Changes to a nanobody against a SnoaL-like domain-containing protein

The target is a SnoaL-like domain-containing protein from Actinomycetota.

Target sequence: MGSDDVETVRSIYEAFARGDVDAVFAAMVDDIEWDESPGMPYGGVYHGREEIVSKVFGPILTDVDGFTAEPDEILPLGEDRVFAQGRHGGRGARGPVDARFVHLWTVRDGKVTRYQQLADTQRFREAVGR

Starting binder, a nanobody numbered sequentially along its chain: QVQLVESGGGLVQAGGSLRLSCAASGITVSRNHMGWYRQAPGKERELVAGIFGREGTTYYADSVKGRFTISRDNAKNTVYLQMNSLKPEDTAVYYCAASRPGSLSFDYWGQGTQVTVSS

The predicted pose of the binder on its target:
Amino acid sequence: MGSDDVETVRSIYEAFARGDVDAVFAAMVDDIEWDESPGMPYGGVYHGREEIVSKVFGPILTDVDGFTAEPDEILPLGEDRVFAQGRHGGRGARGPVDARFVHLWTVRDGKVTRYQQLADTQRFREAVGR
Amino acid sequence: QVQLVESGGGLVQAGGSLRLSCAASGITVSRNHMGWYRQAPGKERELVAGIFGREGTTYYADSVKGRFTISRDNAKNTVYLQMNSLKPEDTAVYYCAASRPGSLSFDYWGQGTQVTVSS
Repeated sequence: MGSDDVETVRSIYEAFARGDVDAVFAAMVDDIEWDESPGMPYGGVYHGREEIVSKVFGPILTDVDGFTAEPDEILPLGEDRVFAQGRHGGRGARGPVDARFVHLWTVRDGKVTRYQQLADTQRFREAVGR
Repeated sequence: QVQLVESGGGLVQAGGSLRLSCAASGITVSRNHMGWYRQAPGKERELVAGIFGREGTTYYADSVKGRFTISRDNAKNTVYLQMNSLKPEDTAVYYCAASRPGSLSFDYWGQGTQVTVSS
């Protein structure tokens, strides 16, 4: 149960690292809740693939060359959540992103139902200049 | 060697339409993330439309949503941008861009095609 959920989340980071957006969303329910830190340029709560691509992924690709999310640790957190902490990489118009993150994933029946990011928003905003 | 070649730009009156094409070689449009950027003089380039993954999930900038449509023809290895209801503010050089395999960044760029919308 917990170890299966960690592997689900690890597979998402691996899919993200290779740019496989289809594989990322295949691991999620259709109405996935995506909660970005309010201090990020993309801050907000979004639902479903179309909104996340439009409000998060697209804008990131505008702002950051070589954007990455590399976990240092992926650990079970209670019965249905997974904790991840790591580092964003890439280069914005004003410098390297180099911002730490915490992600909280909720996994039910082998699919992610909710994602929440807490991130170093100051470093991110300084790198992208907005 | 990756090449992206845009075509279809030109002069059009406000309210008109244009269809841009991007013929790709050295990459596969169904396996790479593809996008259309534009850059007006004195401004930063912006991503106006993108198509991602094998399922082809799309992104549109708010300024073009509902007017522009990105699509691809995997058999011809070509990406299109259908631009309808054009406005003078859409005047720019339009660039086709592609990701490297395994990357979300756009590292390959075409030479650009000019779109001019007269009032």

Every structure and outcome here comes from computed predictions of the interface, and no affinity has been measured.

1. R54Y, in the binder's CDR2, scores far above the starting design. The arginine made a backbone hydrogen bond to target D22, whereas the tyrosine has no consistent partner. The binder shifts, bringing its T57 against target S54 and its Y59 and A61 against target T62. Meanwhile binder H33 leaves target G19 and V21, and binder F52 leaves target L61. The gain may come from this repositioning, since no contact of the tyrosine explains it. This variant becomes the working design.

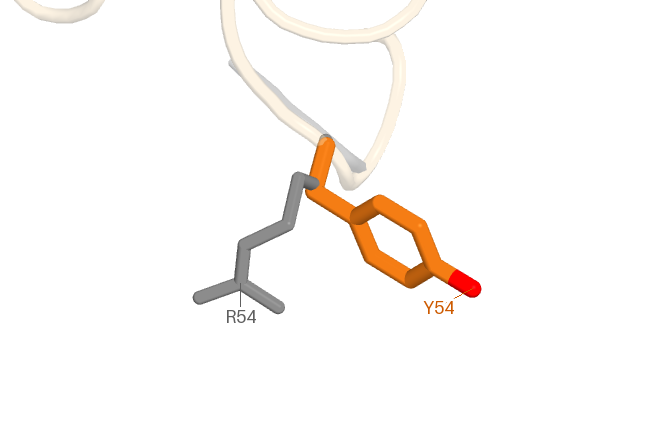
R54Y, with the old binder laid onto the new pose, the old side chain gray and the new one orange; target residues, blue in these close-ups, are too distant to appear here. Only one of the repeated predictions is pictured each time, with dashes for its possible hydrogen bonds; the text goes by what most predictions agree on, which may be fewer bonds.

2. G102Y, in CDR3, is predicted to be very harmful. In the working design, the glycine's backbone hydrogen-bonds to the backbone of target V21 and D22. With tyrosine there, the binder cannot be placed reliably. Such a close approach of two main chains probably leaves little room for a ring, so the glycine stays.

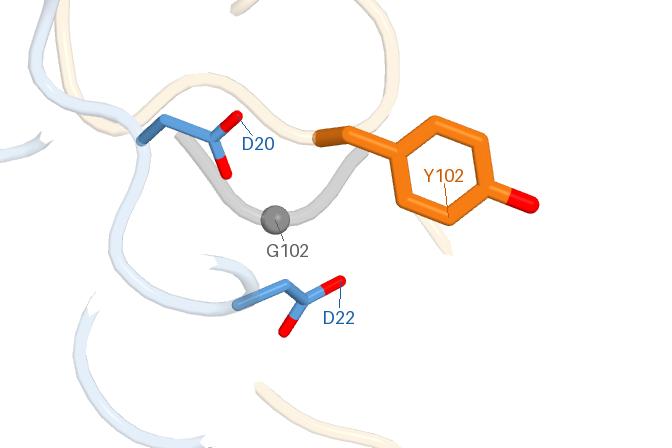
G102Y overlaid on the working design's pose, near target D20 and D22.

3. T57S in CDR2 and L104F in CDR3 together score far below the working design. Binder T57 rested against target E50, V53 and S54, while binder L104 touched target V21, F57 and L61 and shared a backbone hydrogen bond with G19. The variant has no dependable binding mode. Serine removes a methyl group from one contact patch and phenylalanine adds bulk to another, but this pairing cannot tell us which matters. Neither is kept.

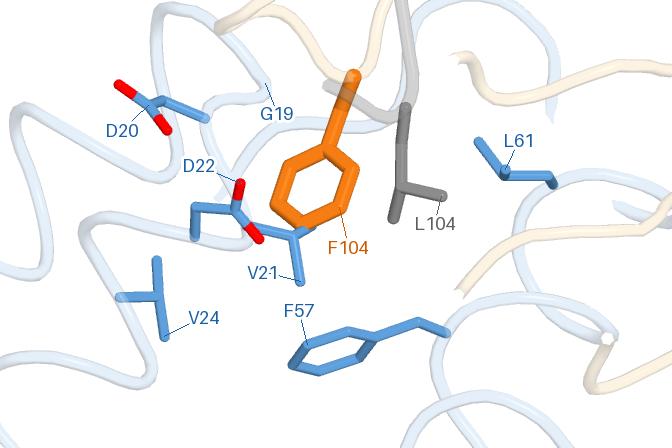
L104F overlaid on the working design's pose, among target residues including G19, V21, F57 and L61.

4. H33N in CDR1, combined with L104F in CDR3, is predicted to be helpful. The histidine only grazed target L61, but the asparagine hydrogen-bonds to the backbone of target G19. Binder F104 gives up the leucine's contacts with G19 and V21 and lies against target F16, F57, L61 and F67, a largely aromatic cluster that should suit a phenyl ring. The pose shifts again: binder Y37 bonds to the backbone of target L61, binder L47 meets target G58, and the backbone of binder F52 bonds to target R49. The contacts with target S54 and T62 gained in variant 1 are lost. Both changes enter the working design, and neither can take the credit alone. F104 is evidently tolerated alongside N33 and T57.

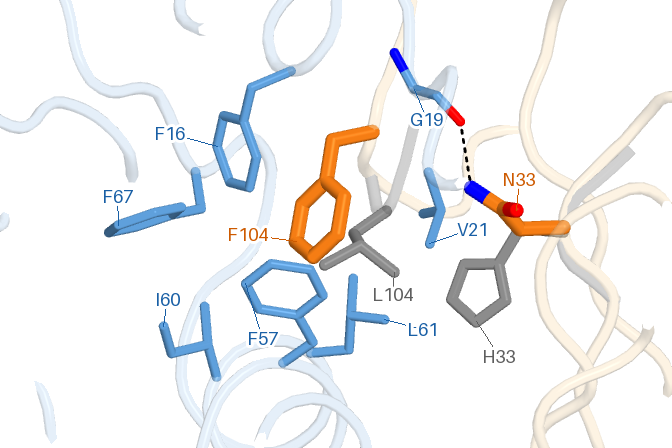
L104F and H33N, with the old binder laid onto the new pose, beside target F16, G19, F57, L61 and F67.

5. Pairing F52G in CDR2 with F104I in CDR3 scores far below the working design. Binder F52 covered target V21, V53 and L61, and F104 occupied the aromatic cluster. Without the two rings, the prediction finds no convincing arrangement of the complex. Glycine has no side chain to bury and isoleucine is shorter and branched, so lost hydrophobic contact is a likely cause, though its division between the sites is unknown. Both phenylalanines stay.

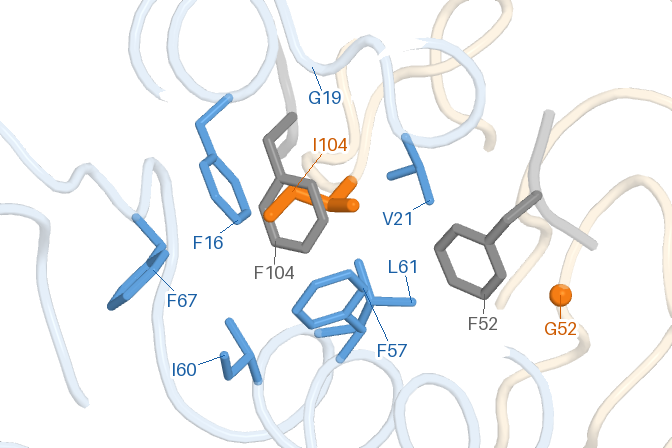
F104I and F52G, with target F16, V21, F57, L61 and F67.

6. Y59W, in CDR2, is predicted to be strongly harmful. The tyrosine lay along target S54, G58 and P59, a helical surface whose glycine lets a flat ring come close. Tryptophan keeps those contacts, adds target V53 and hydrogen-bonds to the backbone of S54, while binder E55 gains contact with target D22. Against that, binder L47 loses target G58, and binder F52 loses its bond to target R49. The larger ring may disturb how its neighbors sit, but the contacts do not readily explain so large a drop. Y59 is retained.

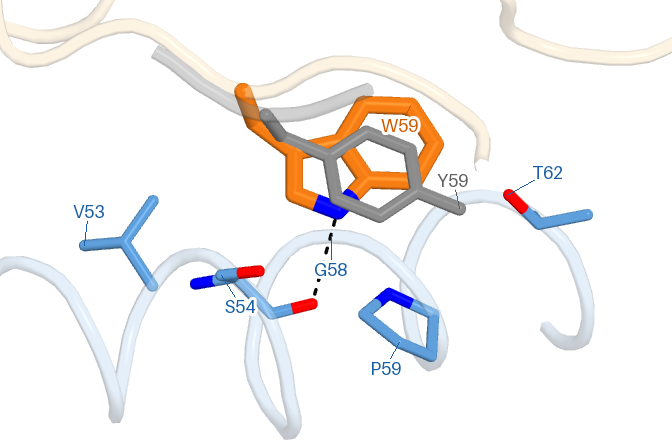
Y59W against target V53, S54, G58, P59 and T62.

7. F52L, alone in CDR2, scores below the working design. Leucine still reaches target V53 and L61, but loses the phenylalanine's contact with V21 and the backbone bond to R49. Elsewhere, binder E55 gains a backbone bond to target D22, and binder S105 loses its bond to target F67. Being hydrophobic seems insufficient here, probably because it takes the longer ring to span all three aliphatic target side chains. The change is dropped.

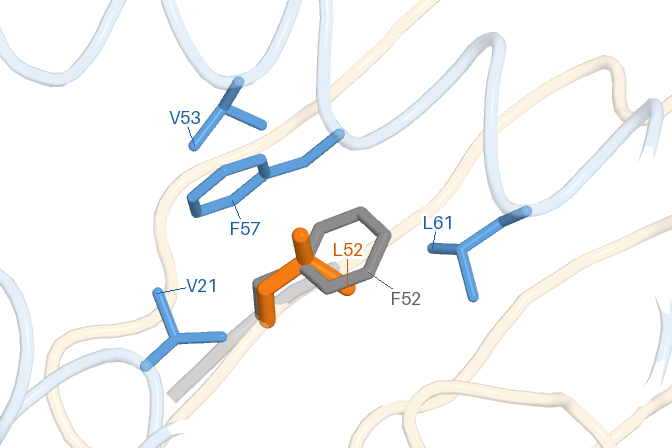
F52L beside target V21, V53, F57 and L61.

8. The CDR3 change G102W is predicted to be harmful. In the current pose, the glycine makes a backbone-to-backbone hydrogen bond with target R18, and tryptophan trades this for packing against the same residue. Binder F104 moves off target F67 and touches G19, while binder S105 loses its bonds to the backbone of target G66 and F67. A bulky residue at 102 seems to displace the rest of the loop, in keeping with the earlier tyrosine result. Glycine remains.

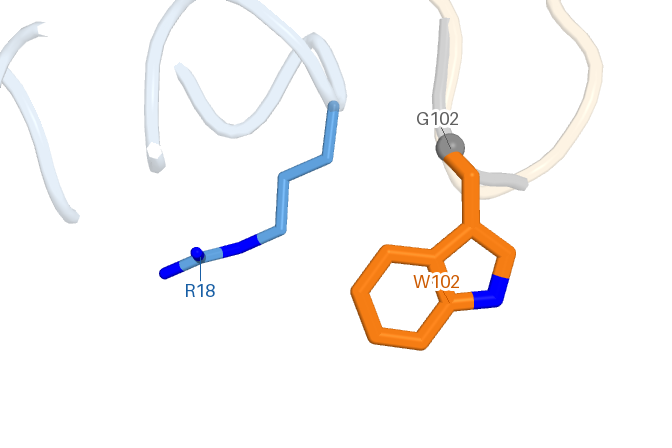
G102W next to target R18.

9. With Y59R in CDR2 and S103G in CDR3, the variant scores far below the working design. The binder adopts a different pose. Its arginine leaves the tyrosine's site on target S54, G58 and P59, forming a salt bridge with target D63 but also lying against the like-charged target R130. Binder S103 had a backbone bond with target R18, whereas the glycine only brushes target V21 and L61. Losing the ring, loosening CDR3 or both could be responsible, and neither change is kept.

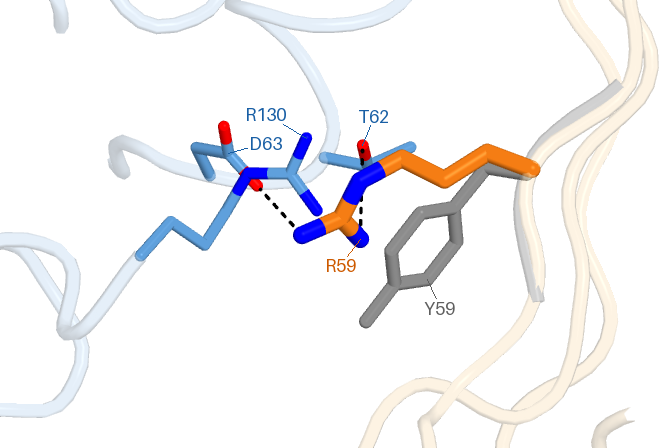
Y59R, with the old binder laid onto the new pose, near target T62, D63 and R130.

10. G53W, in CDR2, is predicted to be very harmful. The glycine was only in marginal contact with target D22 and R49, and the tryptophan variant has no trustworthy placement. Light contact need not mean spare room: the indole may collide with the target, or the loop may need a backbone shape that glycine adopts most easily. G53 stays.

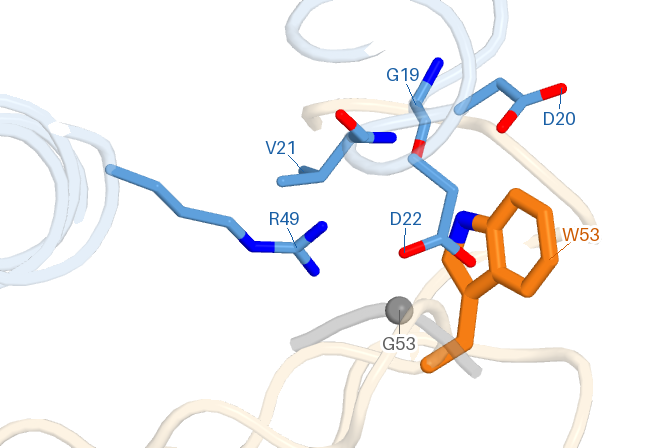
G53W overlaid on the working design's pose, near target G19, V21, D22 and R49.

11. Reversing a CDR2 charge with E55R is predicted to be harmless, scoring about level with the working design. The glutamate formed a salt bridge with target R49 while sitting near the like-charged D22. Arginine bridges to target E50 instead and still lies against R49, now a like charge. Binder F52 also loses its bond to R49. This patch of the target carries both charges, so either residue plausibly gets one attraction and one repulsion. The working design keeps E55.

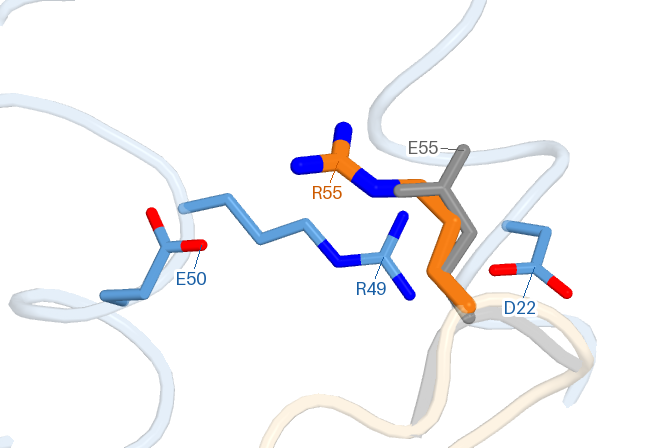
E55R among target D22, R49 and E50.

12. S105Y, in CDR3, scores below the working design. The serine touched target G66 and hydrogen-bonded to the backbone of both G66 and F67, whereas tyrosine keeps only the packing. Binder E55 gains contact with target D22, and binder F52 loses its bond to target R49. The exposed main chain of this target loop probably suits a hydroxyl on a short side chain, and tyrosine holds its hydroxyl too far out. Serine is retained.

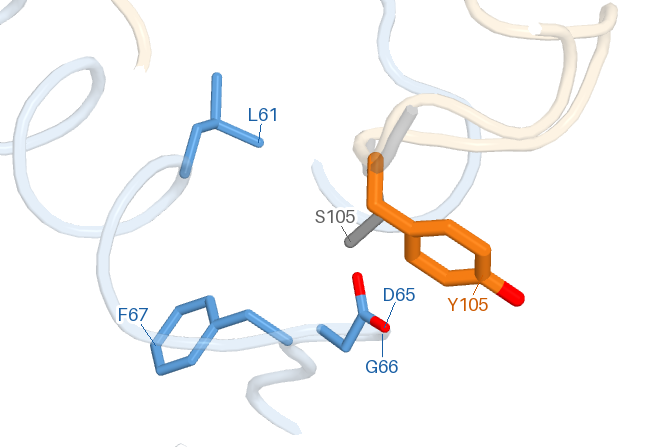
S105Y beside target L61, D65, G66 and F67.

13. Two CDR2 changes, F52Y and T58S, are together predicted to be strongly harmful. Binder F52 sat on target V21, V53 and L61, while binder T58 hardly reached V53. The variant cannot be positioned with any certainty. Burying a hydroxyl among those nonpolar side chains could be costly, but the threonine may also support the shape of CDR2, so the cause stays open. Both changes are discarded.

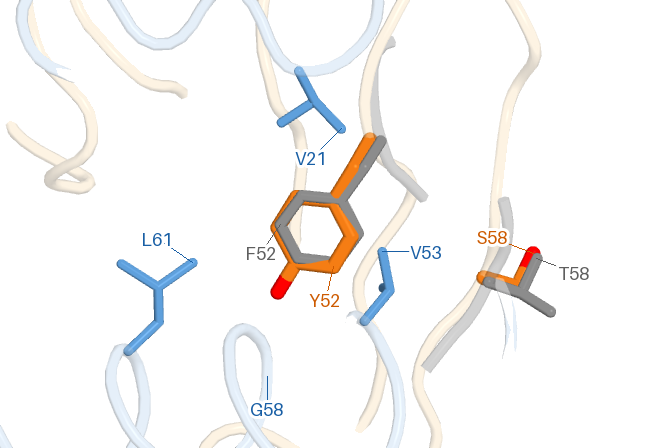
F52Y and T58S, with target V21, V53, G58 and L61.

14. E55Y, in CDR2, scores about the same as the working design. Tyrosine gives up the salt bridge with target R49 but still rests against it, removes the like charge near target D22 and bonds to D22 through its backbone. Binder Y59 gains target V53, and binder F52 loses its bond to R49. Glutamate, arginine and tyrosine all lie against R49 and fare alike, suggesting that the salt bridge brings little net benefit. E55 stays.

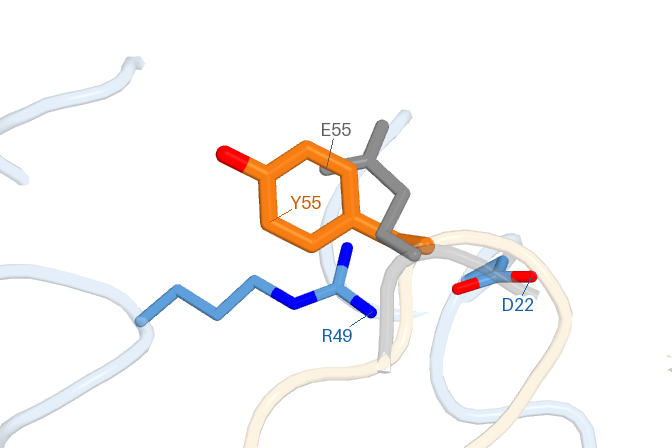
E55Y near target D22 and R49.

15. S99N, in CDR3, is predicted to be helpful. The serine had no persistent contact with the target, and the slightly longer asparagine just reaches target R18 and G19. Binder E55 gains a backbone bond to target D22 as binder F52 loses its own to target R49. That exchange also occurred in variants that did not improve, so the contacts leave the gain largely unexplained. The amide may help settle CDR3. N99 joins the working design.

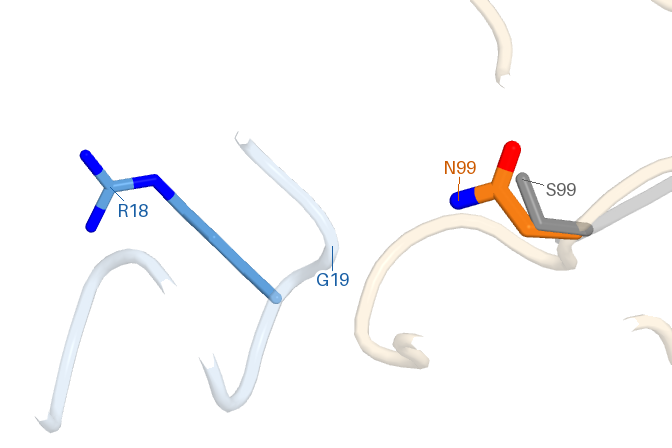
S99N beside target R18 and G19.

16. Y59E in CDR2 plus F106Y in CDR3 scores far below the working design. Binder Y59 covered target V53, S54, G58 and P59, and binder F106 touched target L61. No reliable complex emerges for the variant. Glutamate puts a charge on an uncharged stretch of helix, and tyrosine adds a hydroxyl to a ring that met a leucine. Either could be unfavorable, and neither is carried forward.

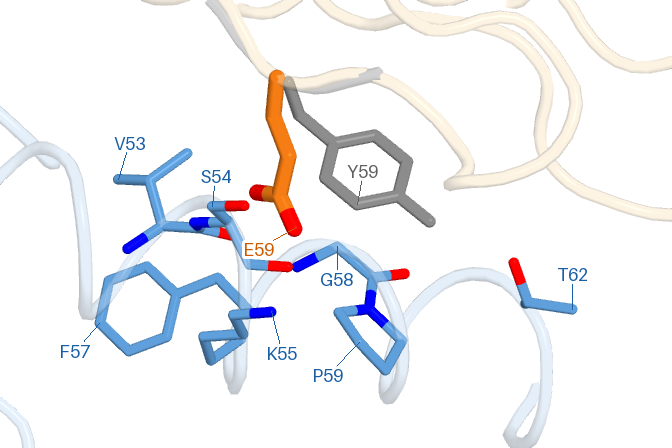
Y59E overlaid on the working design's pose, near target V53, S54, G58 and P59.

17. In CDR1, N33F is predicted to be very harmful. Phenylalanine touches target G19 and L61, but cannot make the asparagine's hydrogen bond to the G19 backbone. Binder L47, in the framework, also loses its packing with target G58 and L61 and its backbone bond to T62. The ring may wedge the framework away from the target helix, so the working design keeps its smaller, polar N33.

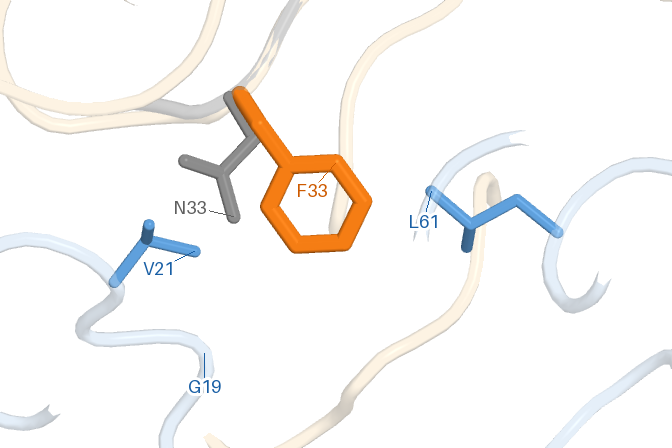
N33F with target G19, V21 and L61.

18. Y59R, this time alone in CDR2, scores far below the working design. The tyrosine's packing along target V53, S54, G58 and P59 gives way to a complex too uncertain to interpret. This suggests that the arginine could have accounted for the drop in variant 9 without S103G. Since tryptophan also fared badly, the site seems to favor the particular size and flatness of tyrosine, which stays.

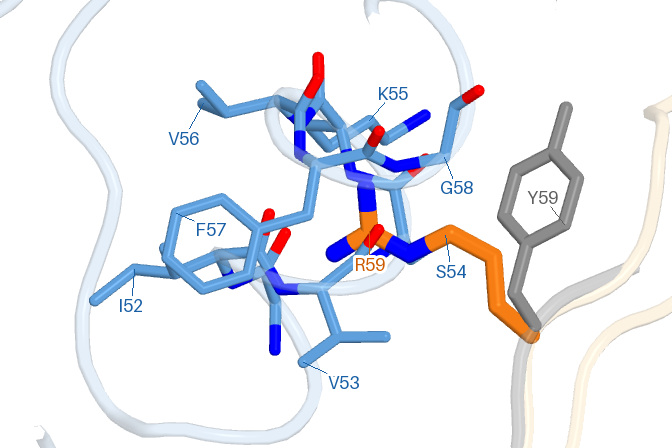
Y59R overlaid on the working design's pose, along the target stretch from E51 to G58.

The best design overall is variant 15, which carries H33N, R54Y, S99N and L104F. It scores far above the starting design, and its interface is predicted with confidence.

Final binder sequence: QVQLVESGGGLVQAGGSLRLSCAASGITVSRNNMGWYRQAPGKERELVAGIFGYEGTTYYADSVKGRFTISRDNAKNTVYLQMNSLKPEDTAVYYCAANRPGSFSFDYWGQGTQVTVSS

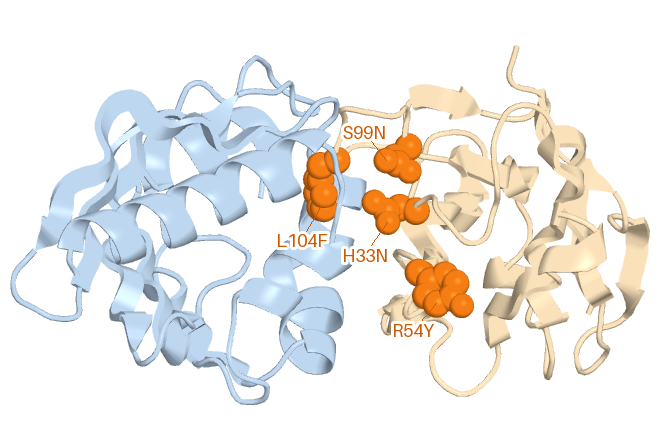
The final complex, with the target pale blue, the binder pale orange and the side chains that differ from the start as orange spheres.

The predictions favor a binder that covers the target's hydrophobic surface around L61 with closely fitting rings. Binder F52 spans target V21, V53 and L61, F104 meets target F16, F57, L61 and F67, and F106 also touches L61. Binder Y59 lies along the target helix from V53 to P59, with T57 nearby on target R49, E50 and V53. Single changes support F52 and Y59 directly, while the evidence for T57, F104 and F106 comes from paired changes.

Around this core, they favor small polar side chains that reach exposed target backbone: binder N33 for G19, and binder S105 for G66 and F67. The framework contributes too, with Y37 bonding to the target's L61 backbone, L47 against target G58, L61 and T62, and R45 bridging to target D65. Tyrosine at binder position 54 and asparagine at 99 are preferred despite little side-chain contact, and position 55 accepts glutamate, arginine or tyrosine.

The predictions argue against large rings at binder positions 33, 53, 102 and 105, a smaller side chain at 52, and tryptophan or arginine at 59. On this target, extra contacts or a new salt bridge are not enough to expect better binding when they come at the cost of the surrounding fit.